Swapping residues in a nanobody against a redoxin domain-containing protein

The target is a redoxin domain-containing protein: MEVKGLYWLKDNYIKPYDIDEGKRIIMCGVPGAFTENCTYEHLPGFVSKLDKLKELGIDKVVFVSVNDAYVMWTWNKMHGHKDIDSVSDPIAEFAKSKKKDLDWGKTFGVRSSRYAYLWENGKIVKEFKDPYIDGVIKEL

The starting nanobody, numbered sequentially like the target, is: EVQLVESGGGLVQAGGSLGLSCSASGLTVSDSINGWYRQAPGKQREFVARINTDGDTTYADTVKGRFTISRDNAKNTVYLQMNSLKPEDTAVYYCSSFGEADISYWGQGTLVTVSS

Modelled complex:
């Protein structure tokens, strides 16, 4: 199922991102790749607990930001994990549809807030109150 | 300039209690995600507790039920109440704040030693 406004780098091309309707998926929105908290706290937290998430019935973890798909791919390559999908919301269309867009002025532009969703059967069924790994696990 | 200053650390007997404070200047704690982390000698820094902008709290499993994070917005201060302390709680405790532009701020830490 294609998610409107989301793209990723796949096989050397930027393609629409499809969510697997048969899977339980955690989608994490972040303000930006390579920013300090995203890079050294949020993403590594999920990387460190991928096995735990699988035990809890989670099939896929997805990270989303407004950076373009090349930046997101590179960020995940450097700091993430091969089993995490890195996805671009390049005009904040997805974030805006969820009222998660933020205007950080001329220096950062429009970004997303930090969020975490649970997808089941191709639908968002839950928004986690604390989007970091320990908060997500608390509510699973 | 943003500063976070921890206080309240010290030596305490196992089973005892200790309250930590984190005074902030240069940022507003109610607009930030605030947390406590700890680092024991020879170990990596680990998550202890977090309070988000809405006031929701999250705890590491190792401290749940014993530790409480709270915030006093008028004093611009974040607290960690630690009860039923164990020797394995011995660590340097750091407060953190995640502000605008996803910048992380950290205090210099306060040592908590729990003796048996």
């Amino acid at each position: 199922m294609e998610v409107k406004g989301l793209y990723w780098l796949k096989d050397n091309y930027i393609k629409p991102y499809d969510i697997d309707e048969g899977k339980r998926i955690i989608m994490c929105g972040v303000p930006g790749a390579f920013t300090e908290n995203c890079t050294y706290e949020h993403l590594p937290g999920f990387v460190s607990k991928l096995d735990k998430l699988k035990e809890l019935g989670i099939d896929k973890v997805v990270f989303v930001s407004v950076n373009d798909a090349y930046v997101m791919w590179t960020w995940n390559k450097m700091h993430g994990h091969k089993d995490i999908d890195s996805v671009s919301d390049p005009i904040a269309e997805f974030a805006k549809s969820k009222k998660k867009d933020l205007d950080w002025g001329k220096t950062f532009g429009v970004r997303s807030s930090r969020y975490a969703y649970l997808w089941e059967n191709g639908k968002i069924v839950k928004e986690f109150k604390d989007p970091y790994i320990d908060g997500v696990i608390k509510e699973l | 300039e943003v500063q976070l200053v921890e206080s309240g650390g010290g030596l305490v007997q196992a089973g005892g209690s200790l309250g930590l404070s984190c005074s902030a200047s240069g940022l507003t704690v109610s607009d930030s995600i605030n947390g406590w982390y700890r680092q024991a000698p020879g170990k990596q820094r680990e998550f202890v507790a977090r309070i988000n902008t809405d006031g929701d709290t999250t705890y590491a499993d190792t401290v749940k039920g014993r530790f409480t994070i709270s915030r006093d917005n008028a004093k611009n201060t974040v607290y960690l109440q630690m009860n039923s302390l164990k020797p394995e709680d011995t660590a340097v405790y750091y407060c953190s704040s995640f502000g605008e532009a996803d910048i992380s701020y950290w205090g210099q830490g306060t040592l908590v030693t729990v003796s048996s």

Every structure and binding outcome here is a computational prediction, and none comes from an assay.

What happens with G99→D, in the binder's CDR3, where the glycine has no steady contact with the target? The mutant is predicted to bind worse than the starting design, which remains the incumbent. The calculation cannot place it reliably on the target, so there are no contacts to explain the result. Aspartate adds charge and limits backbone freedom, and either might trouble the loop in this setting.

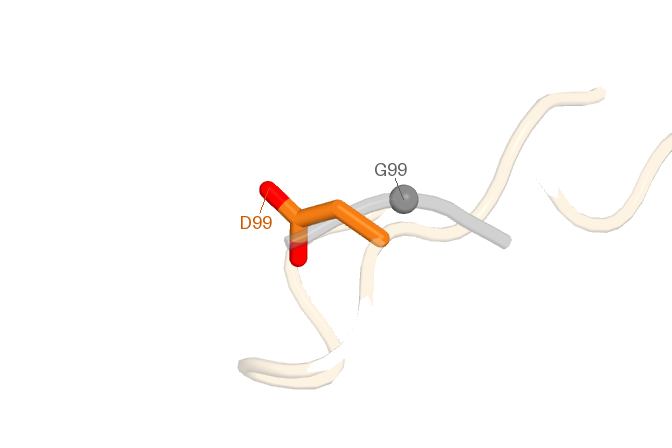
G99→D, with the old side chain gray and the new one orange; target residues are blue in the close-ups, but none is near enough to appear here. These views use one predicted model apiece and draw its polar contacts as dashes; the text goes by what most predictions agree on, which may be fewer bonds.

How does T58→A fare, given that this CDR2 threonine hydrogen-bonds to target D130 and rests against D134 and G135? The calculation disfavors the swap. The mutant's placement is uncertain. Alanine has no hydroxyl to offer D130, and the starting design may depend on that bond to hold its position.

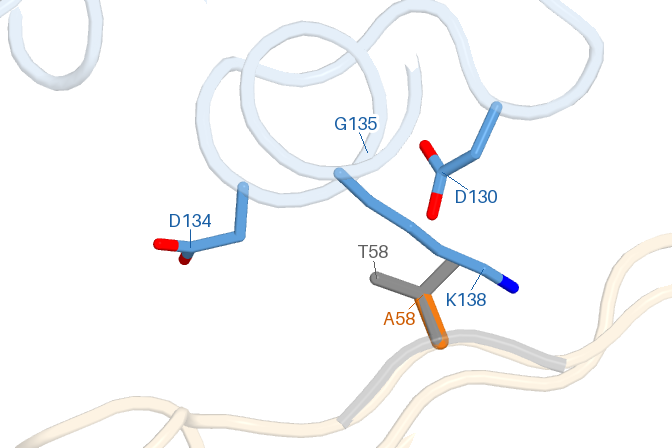
T58→A, overlaid on the incumbent's pose, with target D130, D134, G135 and K138.

What does F98→S do in CDR3, where the phenylalanine ring lies against target N37 and Y132? It is expected to enhance affinity, and the mutant becomes the incumbent. The serine only grazes N37, but its neighbors adjust. Binder S104 gains a hydrogen bond to N37 and loses its backbone bond to target E36, while binder D102 loses a backbone-to-backbone bond with N37. A small polar residue may let the loop settle better around the asparagine than a bulky ring does.

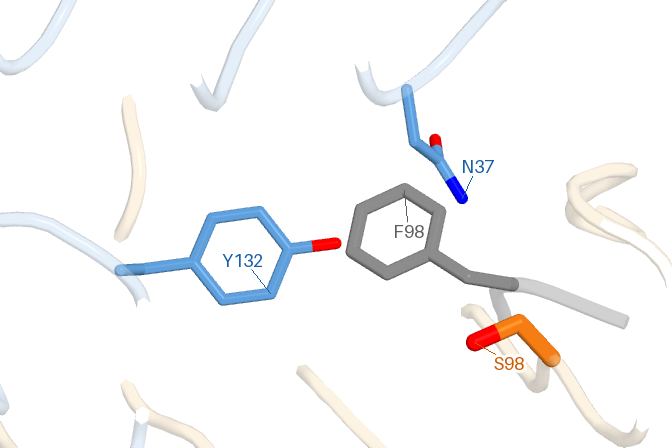
F98→S, with target N37 and Y132.

What is the effect of N52→A, at a CDR2 asparagine that now only brushes target K129? The predicted effect is negative. The alanine has no lasting contact with the target. So light a touch hardly explains the loss, and the asparagine may also help to shape its own loop.

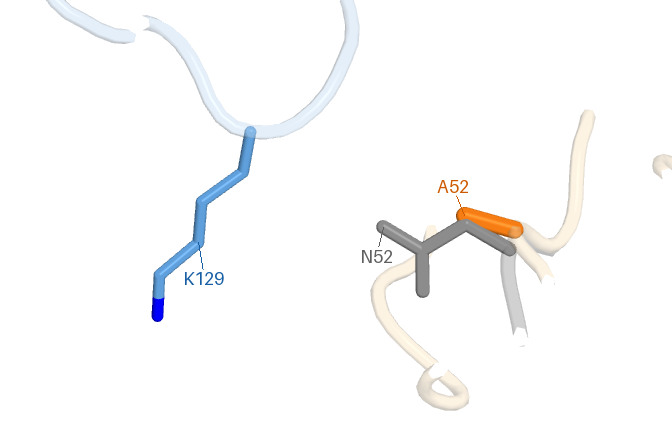
N52→A, with target K129.

How does E100→I compare, when this CDR3 glutamate hydrogen-bonds through its backbone to target W104? The mutant scores below the incumbent. Isoleucine leans on target L102, but the bond to the tryptophan is gone. A side chain that branches close to the backbone may bend the loop unfavorably, at a cost the new hydrophobic contact does not repay.

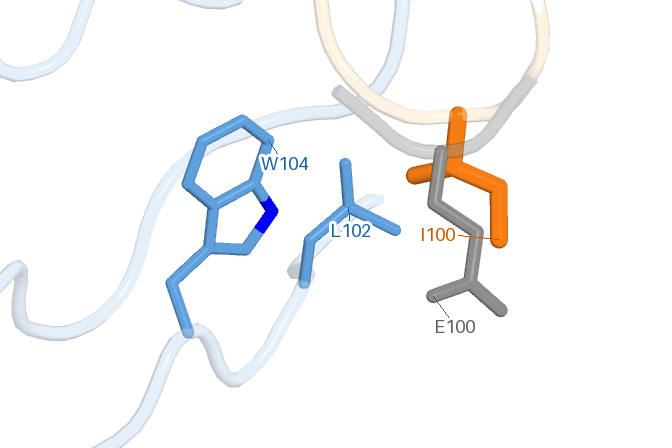
E100→I, with target L102 and W104.

Now consider D102→E in CDR3. The aspartate sits against target P31, T35 and N37, hydrogen-bonds to T35, N37 and the backbone of N37 and C38, and forms a salt bridge with R114. What does one extra methylene do? Predicted binding is about the same, and the incumbent stays. The glutamate lies against target P31 and W104 without the former polar bonds. The contacts do not explain why this costs so little, though keeping a negative charge in the area may help.

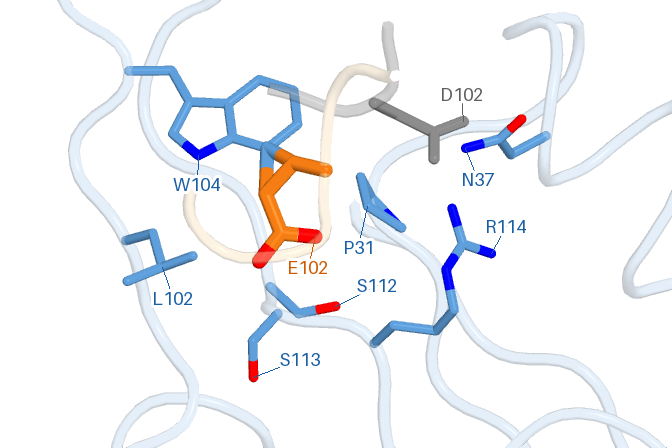
D102→E, with target P31, N37, L102, W104, S112, S113 and R114.

What follows from S104→W, at the end of the binder's CDR3, where the serine hydrogen-bonds to target N37? The swap is expected to reduce affinity. The tryptophan spreads over target E36, N37, Y40 and E41 and makes a backbone hydrogen bond to E36, and binder I33 gains contact with target Y132. However, both this position and binder D102 lose a hydrogen bond to N37. Covering more of this polar surface apparently does not make up for disturbing those bonds.

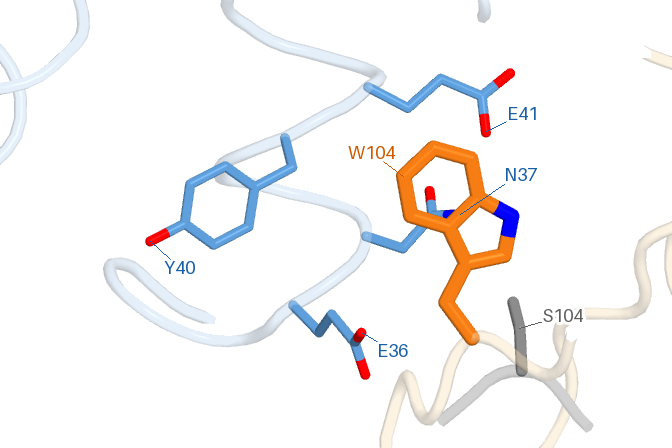
Binder S104→W, with target E36, N37, Y40 and E41.

And S104→D, which replaces the same serine and its bond to target N37 with a much smaller residue than tryptophan? This mutant is predicted to bind far worse. No dependable pose emerges for it. A carboxylate here would sit near target E36, so charge repulsion is a plausible cause. Both swaps at this position suggest that it suits a small, neutral side chain.

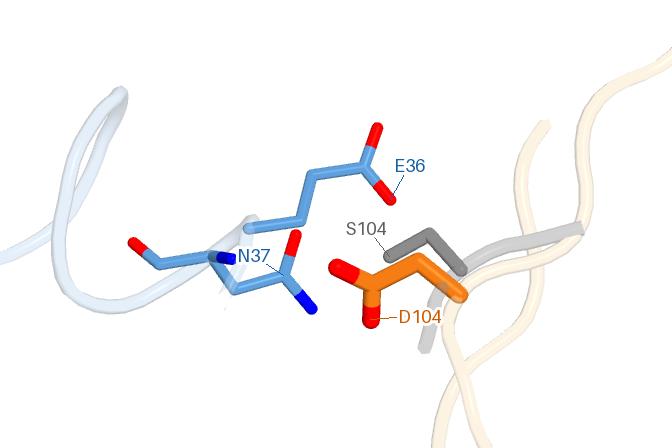
Binder S104→D, overlaid on the incumbent's pose, with target E36 and N37.

What comes of Y59→F, at a CDR2 tyrosine in glancing contact with target D134? The calculation finds little difference, and the swap is not kept. Phenylalanine skims D134 in the same way, so the tyrosine's hydroxyl seems to contribute little.

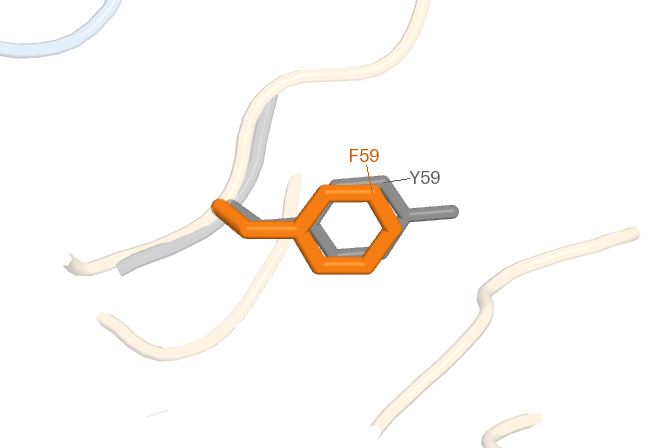
Y59→F, with no target residue near enough to be drawn.

How does T58→V do, when the binder's threonine still hydrogen-bonds to target D130 and contacts D134? It is strongly disfavored by the calculation, which finds no trustworthy placement for the mutant. Valine has nearly the shape of threonine, with a methyl in place of the hydroxyl. It probably keeps the bulk beside two target aspartates while losing the bond that makes the bulk acceptable.

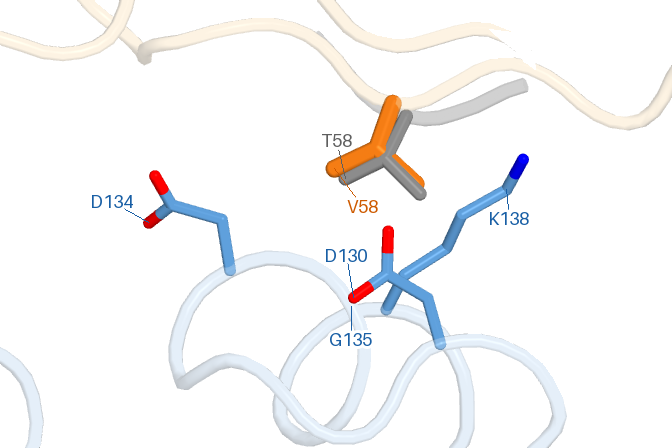
T58→V, with target D130, D134, G135 and K138.

What about T58→A, removing the same contacts with target D130 and D134, now that the binder carries F98→S? The mutant scores above the incumbent and takes its place. The binder shifts on the target, leaving the alanine in faint contact with target E41. In the binder's framework, Y37 gives up E41 to hydrogen-bond with N37 and lie against Y40, R45 also meets Y40, and F47 leaves D134. The same swap was disfavored in the starting design, so its value depends on serine at 98. Perhaps the two smaller residues together permit a pose that no longer needs the bond to D130, and that valine is too bulky to allow.

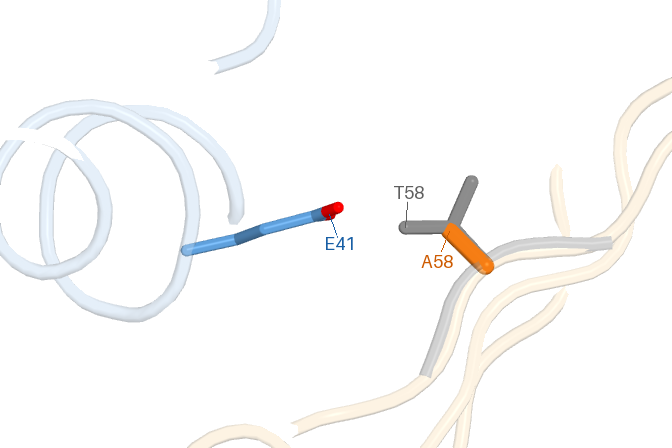
T58→A, with the earlier binder overlaid on the mutant's pose and target E41 drawn.

What does G99→D do in a binder carrying F98→S + T58→A, where the glycine still has no steady partner on the target? The predicted effect is large and positive, making this mutant the incumbent. The aspartate rests against target W104 and hydrogen-bonds to it, presumably at the indole NH, while binder D102 loses a contact with target E36. Since this swap was unfavorable at the start, the two intervening changes have probably brought position 99 to where a carboxylate can reach the tryptophan.

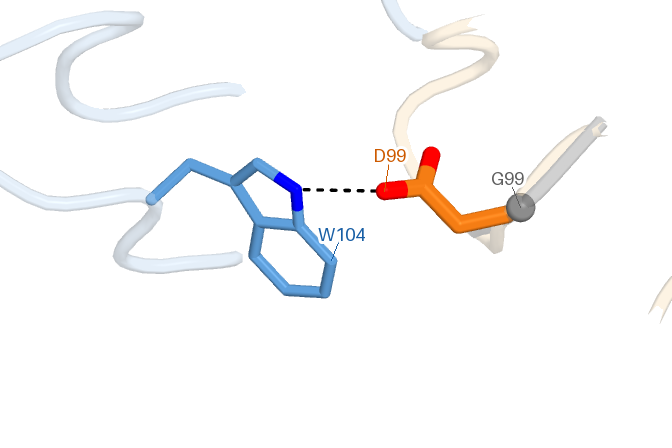
G99→D, with target W104.

Binder D102 now nestles against target P31, T35, N37 and C38, with hydrogen bonds to T35, N37 and the backbone of E36 through C38, and a salt bridge to R114. What is the result of D102→G? Predicted affinity falls sharply. Glycine makes only slight contact with P31 and T35, and binder D99 loses its hydrogen bond to target W104. The aspartate seems to anchor the loop and help position its neighbors. Glutamate was tolerated in an earlier incumbent, so the need may be for an acidic side chain more than for one exact geometry.

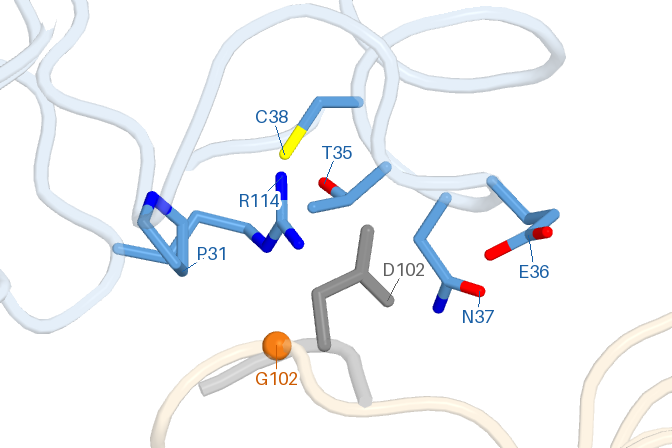
D102→G, with target P31, T35, E36, N37, C38 and R114.

What does S32→Y change, at a CDR1 serine with no regular target contact? The mutant scores about level with the incumbent and is not carried forward. The tyrosine finds no steady partner either, which probably explains why its size makes little difference.

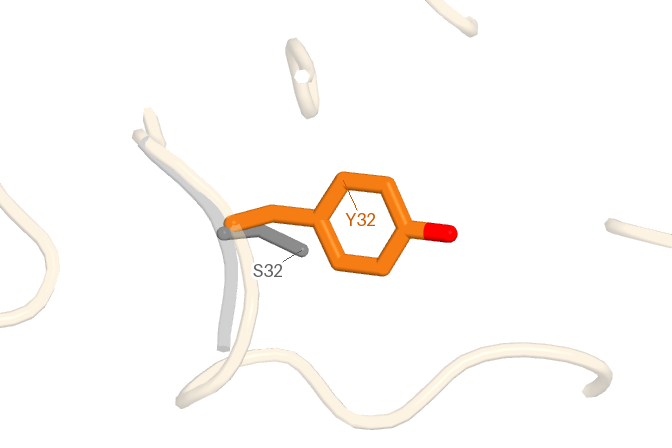
S32→Y, with no target residue near enough to be drawn.

What is the outcome of T28→I, at another CDR1 position without a lasting target contact? Predicted binding is essentially unchanged, and the incumbent stands. Isoleucine also stays clear of the target, so its added hydrophobic surface appears to go unused.

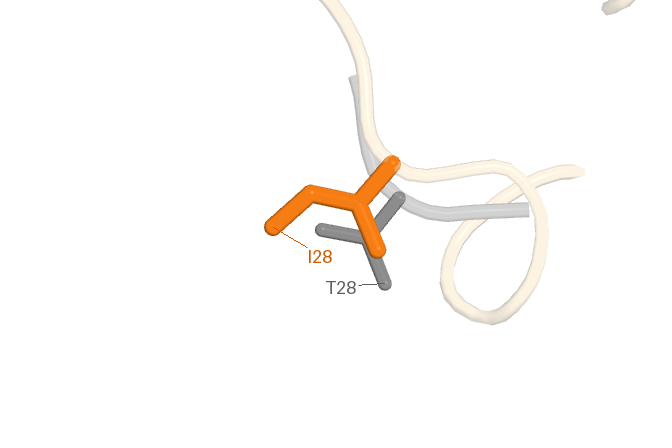
T28→I, with no target residue near enough to be drawn.

The best design overall carries T58→A + F98→S + G99→D. It is predicted to bind far better than the start, with a confidently modelled interface, and its sequence is: EVQLVESGGGLVQAGGSLGLSCSASGLTVSDSINGWYRQAPGKQREFVARINTDGDTAYADTVKGRFTISRDNAKNTVYLQMNSLKPEDTAVYYCSSSDEADISYWGQGTLVTVSS

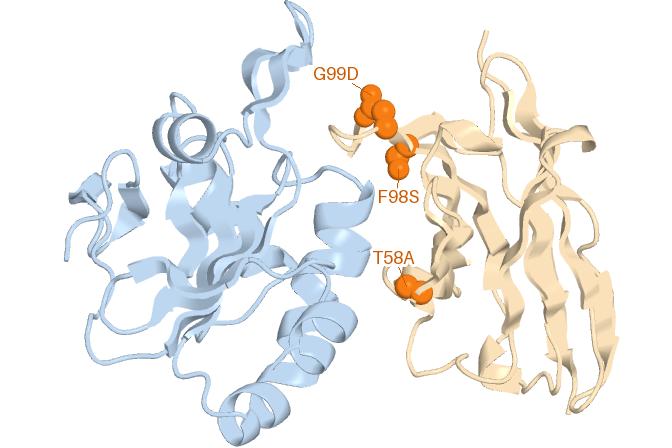
The whole final complex, with the target pale blue, the binder pale orange and the side chains that differ from the start as orange spheres.

For this target, the predictions favor a CDR3 with an acidic side chain at 102, where aspartate bonds to the target's T35 to C38 stretch and pairs with R114. They favor small residues at binder 98 and 58: a serine that ends up hydrogen-bonding to target N37, and an alanine that accompanies the shift in pose. With those in place, aspartate at 99 is strongly favored as a partner for target W104. Binder A101 and I103 supply nonpolar contact with target W104 and F108, and E100 lies against L102. Serine is the preferred residue of those tried at binder 104, beside target E36.

Outside CDR3, the modelled interface uses aromatic and charged side chains, although no swap tests them. Binder Y37 bonds to target N37 and joins R45 against Y40, while F47 and W106 rest on target E41 and E36, respectively. Salt bridges link binder R45 to E36, R50 to E41, D61 to K49 and K64 to D134, though D61 also lies near the like charge of D134.

The calculations disfavor glycine at binder 102, tryptophan or aspartate at 104, isoleucine at 100, valine at 58 and alanine at 52, and they are indifferent to the swaps at 28, 32 and 59. They favor alanine at 58 and aspartate at 99 only after earlier changes, so a swap disfavored in one design can be worth trying again in another.